# Design review: a nanobody against an antibiotic biosynthesis monooxygenase family protein

The nanobody covers a largely helical surface, along with neighbouring strand and loop residues, on an antibiotic biosynthesis monooxygenase family protein from Alphaproteobacteria. All structures and outcomes here are computed predictions, and none has been tested in the laboratory.

Target sequence: MQHALVDNLVMLAELTVKPDKIEEFLAYTVENLNLSRSYPGNIKFDILINETQPDKVIFYEVWESPKAQQEYMAWRIRAGDLTKLLSLLSGEPKFTPLRSIAT

Starting nanobody: EVQLLESGGGLVQPGGSLRLSCAASGFTVSDYAFSWVRQAPGKGPEWVSGISVDGDRKYYADSVQGRFTISRDNSKNTLYLQMNSLRAEDTAVYYCARLDWTYEDDDDLVPYLFSRGQGTLVTVSS

Predicted starting complex, target first:
């Protein structure tokens, strides 16, 4: 099996949440999690918290293709969800596209 | 093509007011969500305010809540940031940013979140 021929995209979103908004942030993202997981092309969508820095949140996402993830993000932007999310953060989120070498 | 031009910055005393403008060309502002972002000397970018696509949701950083107002005039294809009760810590270059999600190259996955202009300098000093 050649990993370079698998079109799955792993996306890490690293978010720093305003300390007084952590509860609101987690409630919002967990409430919407089923919508993200049901979006065409989503394989996995996990919300992770740094154990020693609880304002550091990671979305670990796996998509069938970069195109599927791009369409998902456009949908979230049109719905106003990204604007809401940004209002809860201390700084800009960092998005890192990755490819699995081994699982 | 797509252009955003910020204006309205300048030197102002503490407690004063300014209105920033962001004139858009090459696209229709009512089709996009926007943010104002600022960068103070020696600091990283700070998100200031955002407006949703339909204009119904407006959000503000805690540091500017109650003092700044984001708005949009679709007939002029322009966004605004009204800044009142200015403080020295508001000194920064202010950027208008259209929310985009694109990859720089289909074969080279470098995600993009914002398209922005060149900015306008606001200096709050006695």
């Amino acid at each position: 099996m050649q990993h370079a021929l698998v079109d799955n995209l792993v996306m890490l979103a690293e978010l720093t949440v305003k300390p007084d908004k952590i509860e609101e942030f987690l409630a919002y993202t967990v409430e919407n999690l089923n919508l993200s997981r049901s979006y065409p092309g989503n394989i996995k969508f996990d919300i992770l918290i740094n154990e020693t820095q609880p304002d550091k949140v990671i979305f670990y996402e796996v998509w069938e293709s970069p195109k599927a993830q791009q369409e998902y993000m456009a949908w979230r932007i049109r719905a106003g969800d990204l604007t809401k999310l940004l209002s809860l953060l201390s700084g800009e989120p960092k998005f890192t596209p990755l490819r699995s070498i081994a699982t | 093509e797509v252009q955003l031009l910020e204006s309205g910055g300048g030197l102002v005393q503490p407690g004063g007011s300014l209105r920033l403008s962001c004139a858009a060309s090459g696209f229709t502002v009512s089709d996009y969500a926007f943010s104002w972002v600022r960068q103070a000397p020696g600091k990283g970018p700070e998100w200031v305010s955002g407006i949703s696509v339909d204009g119904d949701r407006k959000y503000y950083a805690d540091s500017v809540q109650g003092r700044f107002t984001i708005s949009r005039d679709n007939s002029k294809n322009t966004l605004y940031l009204q800044m009142n009760s200015l403080r020295a810590e508001d000194t920064a270059v202010y950027y208008c940013a259209r929310l985009d999600w694109t990859y720089e190259d289909d074969d080279d996955l470098v995600p993009y979140l914002f398209s922005r202009g060149q900015g306008t300098l606001v200096t709050v000093s006695s």

Numbering runs sequentially along each chain and follows no antibody scheme. In the starting nanobody, Trp101 and Tyr103 of CDR3 meet the target around Gln69 and Gln70, while binder Leu109 and Pro111 lie against target Pro97. Binder Trp47, Tyr59, Leu99, Leu113 and Phe114 cover the target helix from Leu82 to Ser87. Each mutant is made from and compared with the reference, meaning the best design so far.

## 1. Trp101 to Gln

Changing Trp101 to Gln in CDR3 reduces predicted binding. The tryptophan hydrogen bonds to target Gln69 and lies against Gln69, Gln70, Met73 and Phe95, whereas glutamine keeps only Met73. The site probably needs a broad nonpolar face, which a flexible amide cannot supply. The starting design remains the reference.

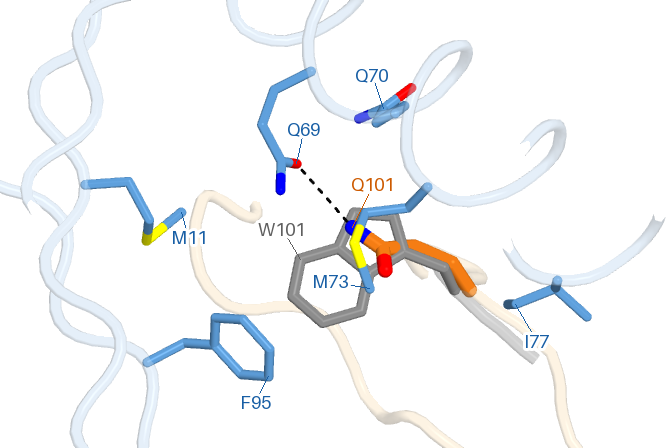
Trp101 to Gln, with the old side chain in gray, the new one in orange and target residues, including Gln69, Met73 and Phe95, in blue. Each close-up shows one of several predicted models, with close polar atoms joined by dashes; some don't hold up in repeat predictions, and the text doesn't count them.

## 2. Leu99 to Tyr, Trp101 to Arg, Thr102 to His

With Leu99 to Tyr, Trp101 to Arg and Thr102 to His in CDR3, predicted binding is greatly reduced, and the mutant is dropped. It cannot be placed reliably on the target, so its contacts are unknown. Extra bulk beside target Leu82 or a charge beside Met73 and Phe95 could be responsible, but the effects cannot be separated.

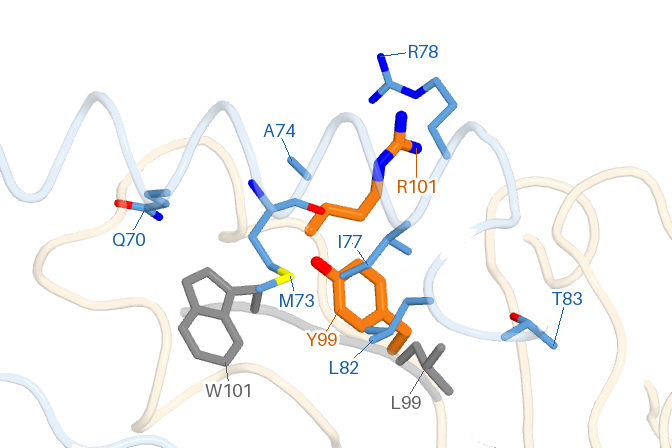
Trp101 to Arg and Leu99 to Tyr, overlaid on the reference pose near target Met73, Ile77 and Leu82.

## 3. Tyr59 to Arg, Trp101 to Tyr, Tyr103 to Phe

Tyr59 to Arg in CDR2, with Trp101 to Tyr and Tyr103 to Phe in CDR3, leaves predicted binding about unchanged. Binder Tyr101 reproduces the tryptophan's contacts, suggesting that a single ring is enough. Binder Phe103 gives up the hydrogen bond to target Gln69 but reaches Pro66, while binder Arg59 loses target Ser87 and brings a like charge near Lys84. Gains and losses may cancel, and the reference stays.

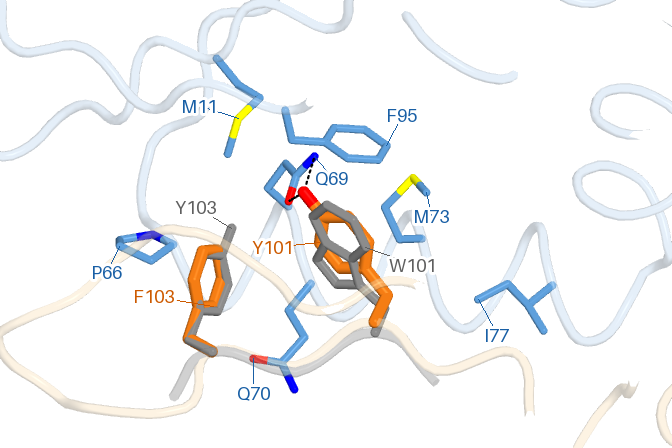
Trp101 to Tyr and Tyr103 to Phe beside target Met11, Pro66, Gln69 and Phe95.

## 4. Leu109 to Ile

Leu109 to Ile in CDR3 makes no appreciable difference to predicted binding and is not kept. Isoleucine holds on to target Pro66 but loses Pro97, so this position seems to tolerate a differently branched aliphatic side chain.

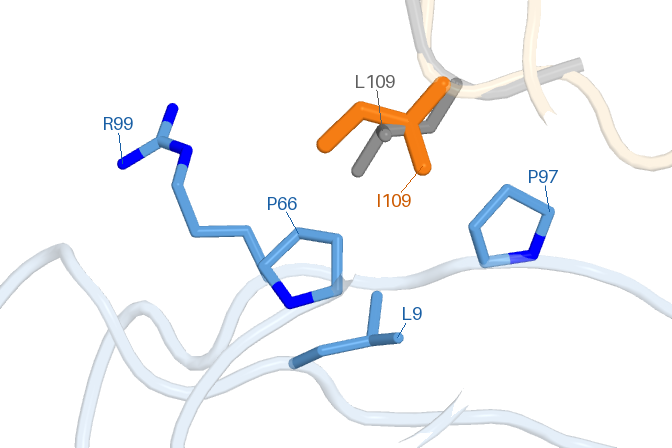
Leu109 to Ile near target Pro66 and Pro97.

## 5. Trp101 to Phe

Changing Trp101 to Phe improves predicted binding. The smaller ring still rests against target Gln69, Met73 and Phe95. The indole's hydrogen bond to Gln69 disappears, but the Phe101 backbone and binder Thr102 now bond to target Gln70, and binder Leu113 reaches target Phe95. A compact ring may let the loop settle better while preserving its nonpolar contacts. This mutant becomes the reference.

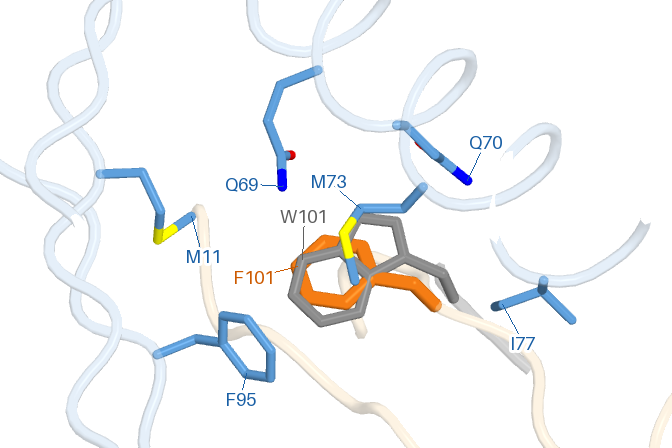
Trp101 to Phe among target Gln69, Gln70, Met73 and Phe95.

## 6. Phe101 to Asp

After Phe101 to Asp, predicted binding is sharply reduced. Aspartate trades all the ring's contacts for target Ala74, and binder Leu99 and Thr102 lose their hold on target Ile77 and Gln70, respectively. A short carboxylate is costly to remove from water and probably suits this nonpolar patch poorly. Phe101 is retained.

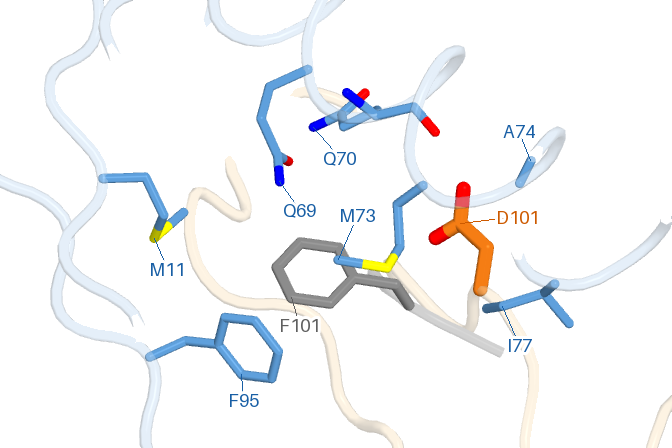
Phe101 to Asp with target Met73, Ala74 and Phe95.

## 7. Ala33 to Gly, Arg57 to Ser, Thr102 to Val

This mutant combines Ala33 to Gly in CDR1, Arg57 to Ser in CDR2 and Thr102 to Val in CDR3, and predicted binding is reduced. Glycine loses a light touch on target Ile77 and Thr83, serine lacks the arginine's hydrogen bond to the target Ala79 backbone, and valine has no hydroxyl for target Gln70. Any of these losses could contribute, and none of the substitutions is kept.

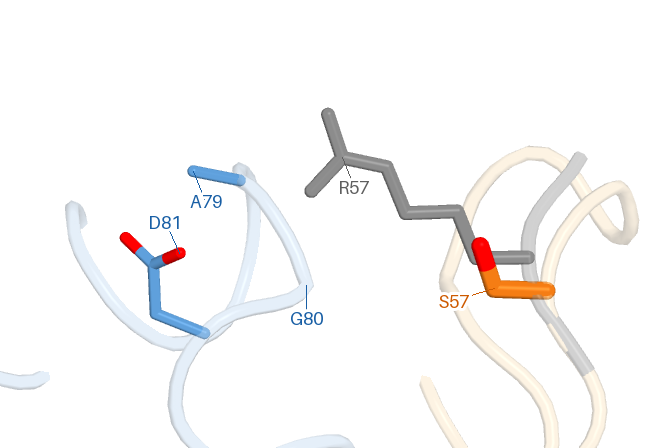
Arg57 to Ser near target Ala79, Gly80 and Asp81.

## 8. Ser35 to Trp

Ser35 to Trp in CDR1 greatly reduces predicted binding. The serine only grazes target Leu86, and with tryptophan no dependable binding arrangement emerges. There is probably too little room for an indole, which could disturb either the interface or the nanobody's own packing. Serine stays.

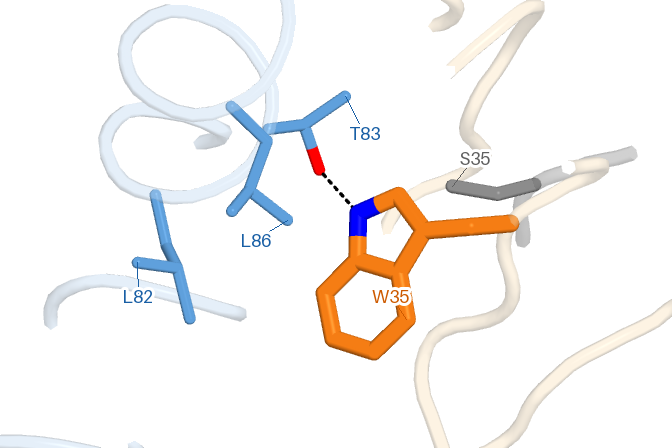
Ser35 to Trp beside target Leu82, Thr83 and Leu86.

## 9. Tyr59 to Gly, Leu99 to Ile, Phe101 to Gln

When Tyr59 to Gly, Leu99 to Ile and Phe101 to Gln are combined, predicted binding is severely reduced. In the reference, the tyrosine covers target Thr83, Lys84 and Ser87, the leucine meets Ile77, Leu82 and Leu86, and the phenylalanine occupies the Met73 patch. The mutant's placement is too uncertain to give contacts, though removing both rings plausibly weakens separate parts of the interface at once. It is discarded.

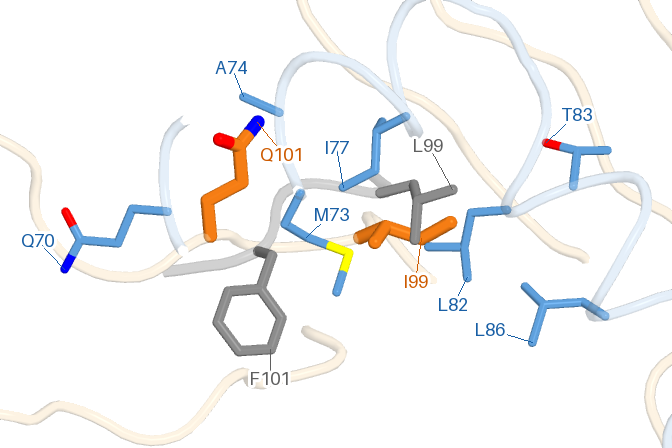
Phe101 to Gln and Leu99 to Ile with target Met73, Ile77, Leu82 and Leu86.

## 10. Arg57 to Pro, Asp105 to Ser, Tyr112 to Thr

With Arg57 to Pro in CDR2, and Asp105 to Ser and Tyr112 to Thr in CDR3, predicted binding is improved. The contacts do not explain why: none of the new residues touches the target consistently, and hydrogen bonds from binder Arg57 to target Ala79 and from binder Thr102 to target Gln70 are lost. An effect on loop shape or stiffness is possible. All three substitutions pass into the new reference.

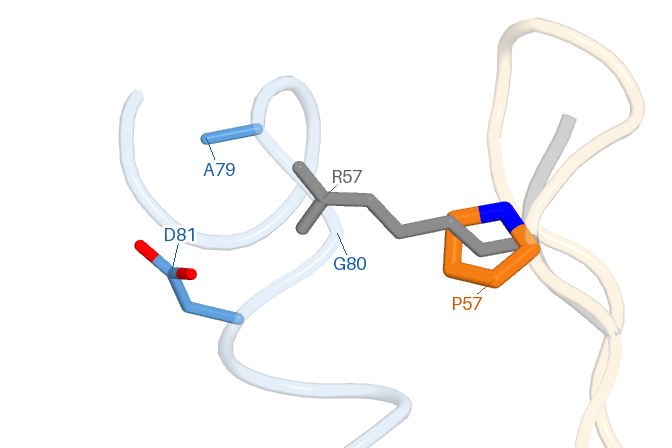
Arg57 to Pro near target Ala79, Gly80 and Asp81.

## 11. Ser30 to Gly, Phe101 to Trp, Asp106 to Glu

Together, Ser30 to Gly in CDR1 and Phe101 to Trp and Asp106 to Glu in CDR3 reduce predicted binding. Tryptophan regains its hydrogen bond to target Gln69, but the backbone bond to Gln70 goes, as does a salt bridge between binder Asp62 and target Lys21. Binder positions 30 and 106 make no lasting contact before or after. The result agrees with the earlier preference for phenylalanine without isolating it, and the reference stands.

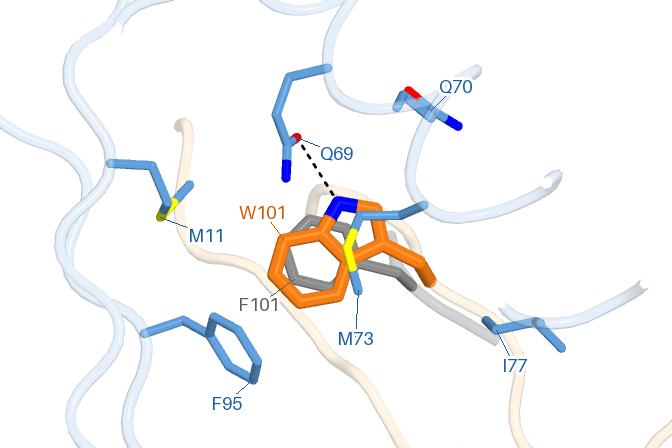
Phe101 to Trp among target Gln69, Gln70, Met73 and Phe95.

## 12. Ser52 to Ala

For Ser52 to Ala in CDR2, predicted binding is essentially unchanged. Both side chains just brush target Gly80 and Thr83, so the hydroxyl appears dispensable. The backbone hydrogen bond from binder Phe101 to target Gln70 is lost at no evident cost. The mutant is not adopted.

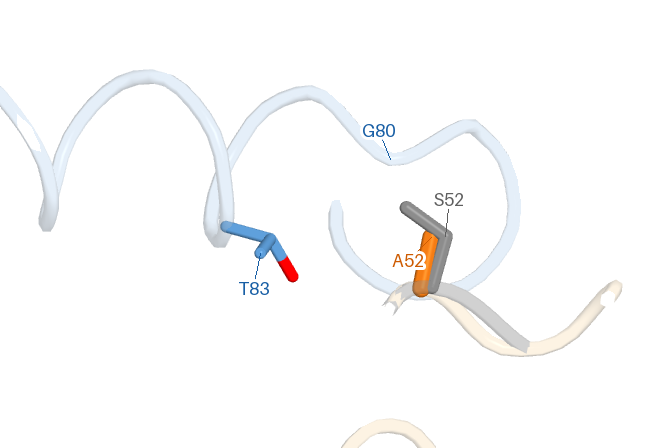
Ser52 to Ala beside target Gly80 and Thr83.

## 13. Phe34 to Leu, Ser52 to Ala, Gly55 to Lys

Combining Phe34 to Leu in CDR1 with Ser52 to Ala and Gly55 to Lys in CDR2 improves predicted binding. Neither the leucine nor the lysine engages the target steadily, but the alanine now skims target Ile77 through Gly80 as well as Thr83. Binder Val53 and Asp54 gain backbone-to-backbone hydrogen bonds with target Arg78, while binder Tyr59 loses target Ser87.

CDR2 seems to seat more closely. Since Ser52 to Ala alone is neutral, one or both of its companions are probably needed, perhaps to shape the loop. This mutant is the new reference.

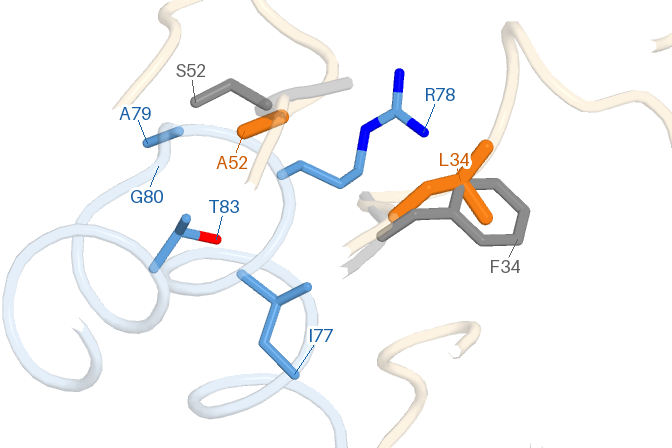
Ser52 to Ala and Phe34 to Leu with target Ile77 through Gly80 and Thr83.

## 14. Ala52 to Leu

On changing Ala52 to Leu, predicted binding is reduced. Leucine makes firmer contact with target Gly80 and Thr83, but binder Val53 and Asp54 lose their backbone bonds to target Arg78. The larger side chain probably props the loop away, gaining local packing at the expense of more valuable bonds. Alanine is retained.

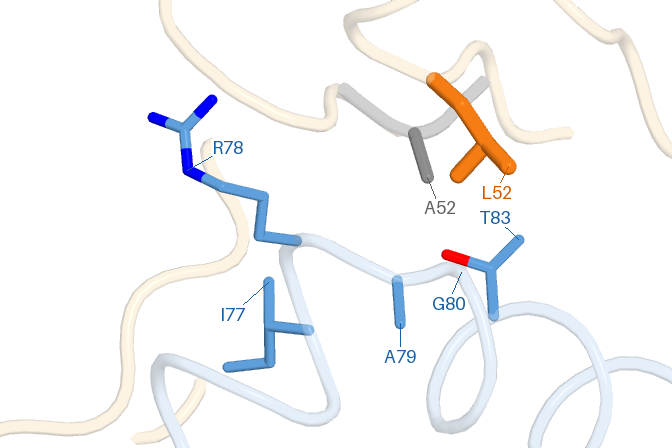
Ala52 to Leu near target Arg78, Gly80 and Thr83.

## 15. Ala33 to Phe, Gly50 to Asn, Leu113 to Arg

Ala33 to Phe in CDR1, Gly50 to Asn in CDR2 and Leu113 to Arg in CDR3 leave predicted binding greatly reduced. The new ring reaches target Ile77 and Leu82, the asparagine grazes Thr83 and Leu86, and the arginine loses the leucine's contact with Pro93. The nanobody shifts, and its Val53 lets go of target Arg78. Added bulk may displace it, though no one substitution can be blamed. The reference is kept.

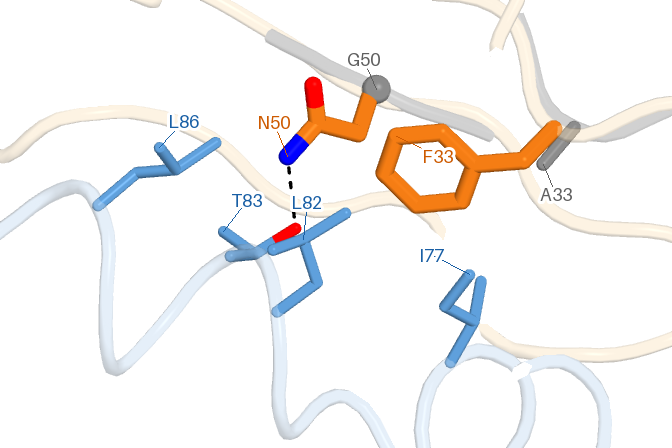
Ala33 to Phe and Gly50 to Asn near target Ile77, Leu82, Thr83 and Leu86, with the old binder overlaid on the new pose.

## 16. Leu99 to Asn

Leu99 to Asn in CDR3 reduces predicted binding and is not carried forward. Leucine sits against target Ile77 and Leu82, while asparagine makes only glancing contact with Ile77, Thr83 and Leu86. The two are broadly similar in shape, so the loss probably reflects a polar amide facing aliphatic side chains.

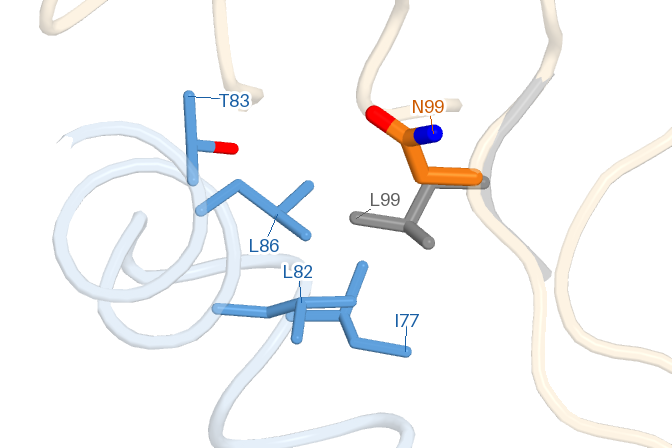
Leu99 to Asn among target Ile77, Leu82, Thr83 and Leu86.

## 17. Ala52 to Ser, Pro57 to Arg, Phe101 to Trp

Ala52 to Ser, Pro57 to Arg and Phe101 to Trp each restore a starting residue, and predicted binding is strongly reduced. Tryptophan keeps the phenylalanine's contacts and adds a hydrogen bond to target Gln69. In CDR2, serine only brushes target Gly80, arginine finds no stable partner, and binder Val53 loses its backbone bond to target Arg78. Looser seating of CDR2 may contribute, but the contacts hardly explain so large a drop. The mutant is set aside.

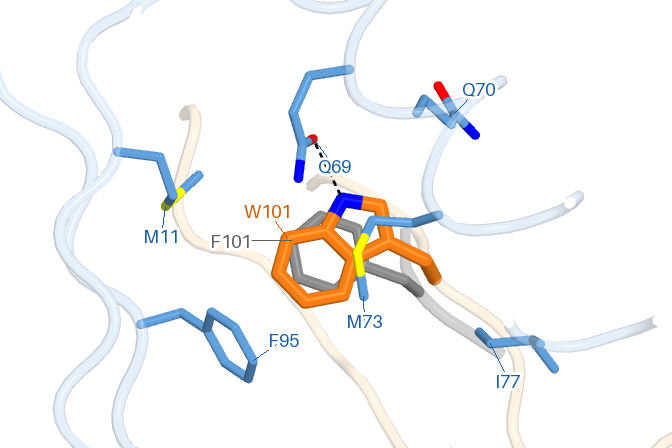
Phe101 to Trp beside target Gln69, Gln70, Met73 and Phe95.

## The final design and what the target favors

The best design is mutant 13, whose predicted binding is greatly improved over the start, with a confidently modelled interface. It carries Phe34 to Leu, Ser52 to Ala, Gly55 to Lys, Arg57 to Pro, Trp101 to Phe, Asp105 to Ser and Tyr112 to Thr.

Final nanobody: EVQLLESGGGLVQPGGSLRLSCAASGFTVSDYALSWVRQAPGKGPEWVSGIAVDKDPKYYADSVQGRFTISRDNSKNTLYLQMNSLRAEDTAVYYCARLDFTYESDDDLVPTLFSRGQGTLVTVSS

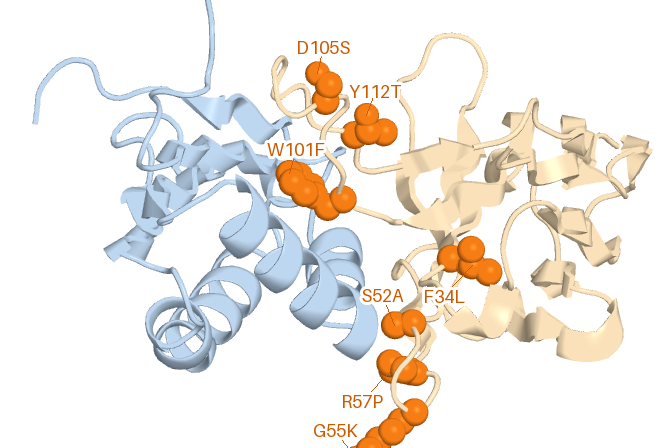
The whole final complex, with the target in pale blue, the binder in pale orange and side chains that differ from the start as orange spheres.

The predictions favor an aromatic ring at binder position 101 against target Gln69, Met73 and Phe95, with phenylalanine the best of those tried. They also favor a nonpolar leucine at 99 against target Ile77 and Leu82. Around these, binder Tyr103, Leu109 and Pro111 cover target Met11, Pro66, Phe95 and Pro97, and binder Trp47, Tyr59 and Phe114 cover the target helix from Thr83 to Ser87. Binder Asp54, Asp62 and Arg116 form modelled salt bridges with target Arg78, Lys21 and Glu92, respectively, though no substitution tests them directly.

In CDR2, the predictions favor a small residue at 52, which appears to let the backbone at 53 and 54 pair with target Arg78. Binder Leu34, Ala52 and Lys55 are supported only as a group, as are Pro57, Ser105 and Thr112. The predictions argue against glutamine or aspartate at 101, a polar amide at 99, and bulky side chains at 35 or 52.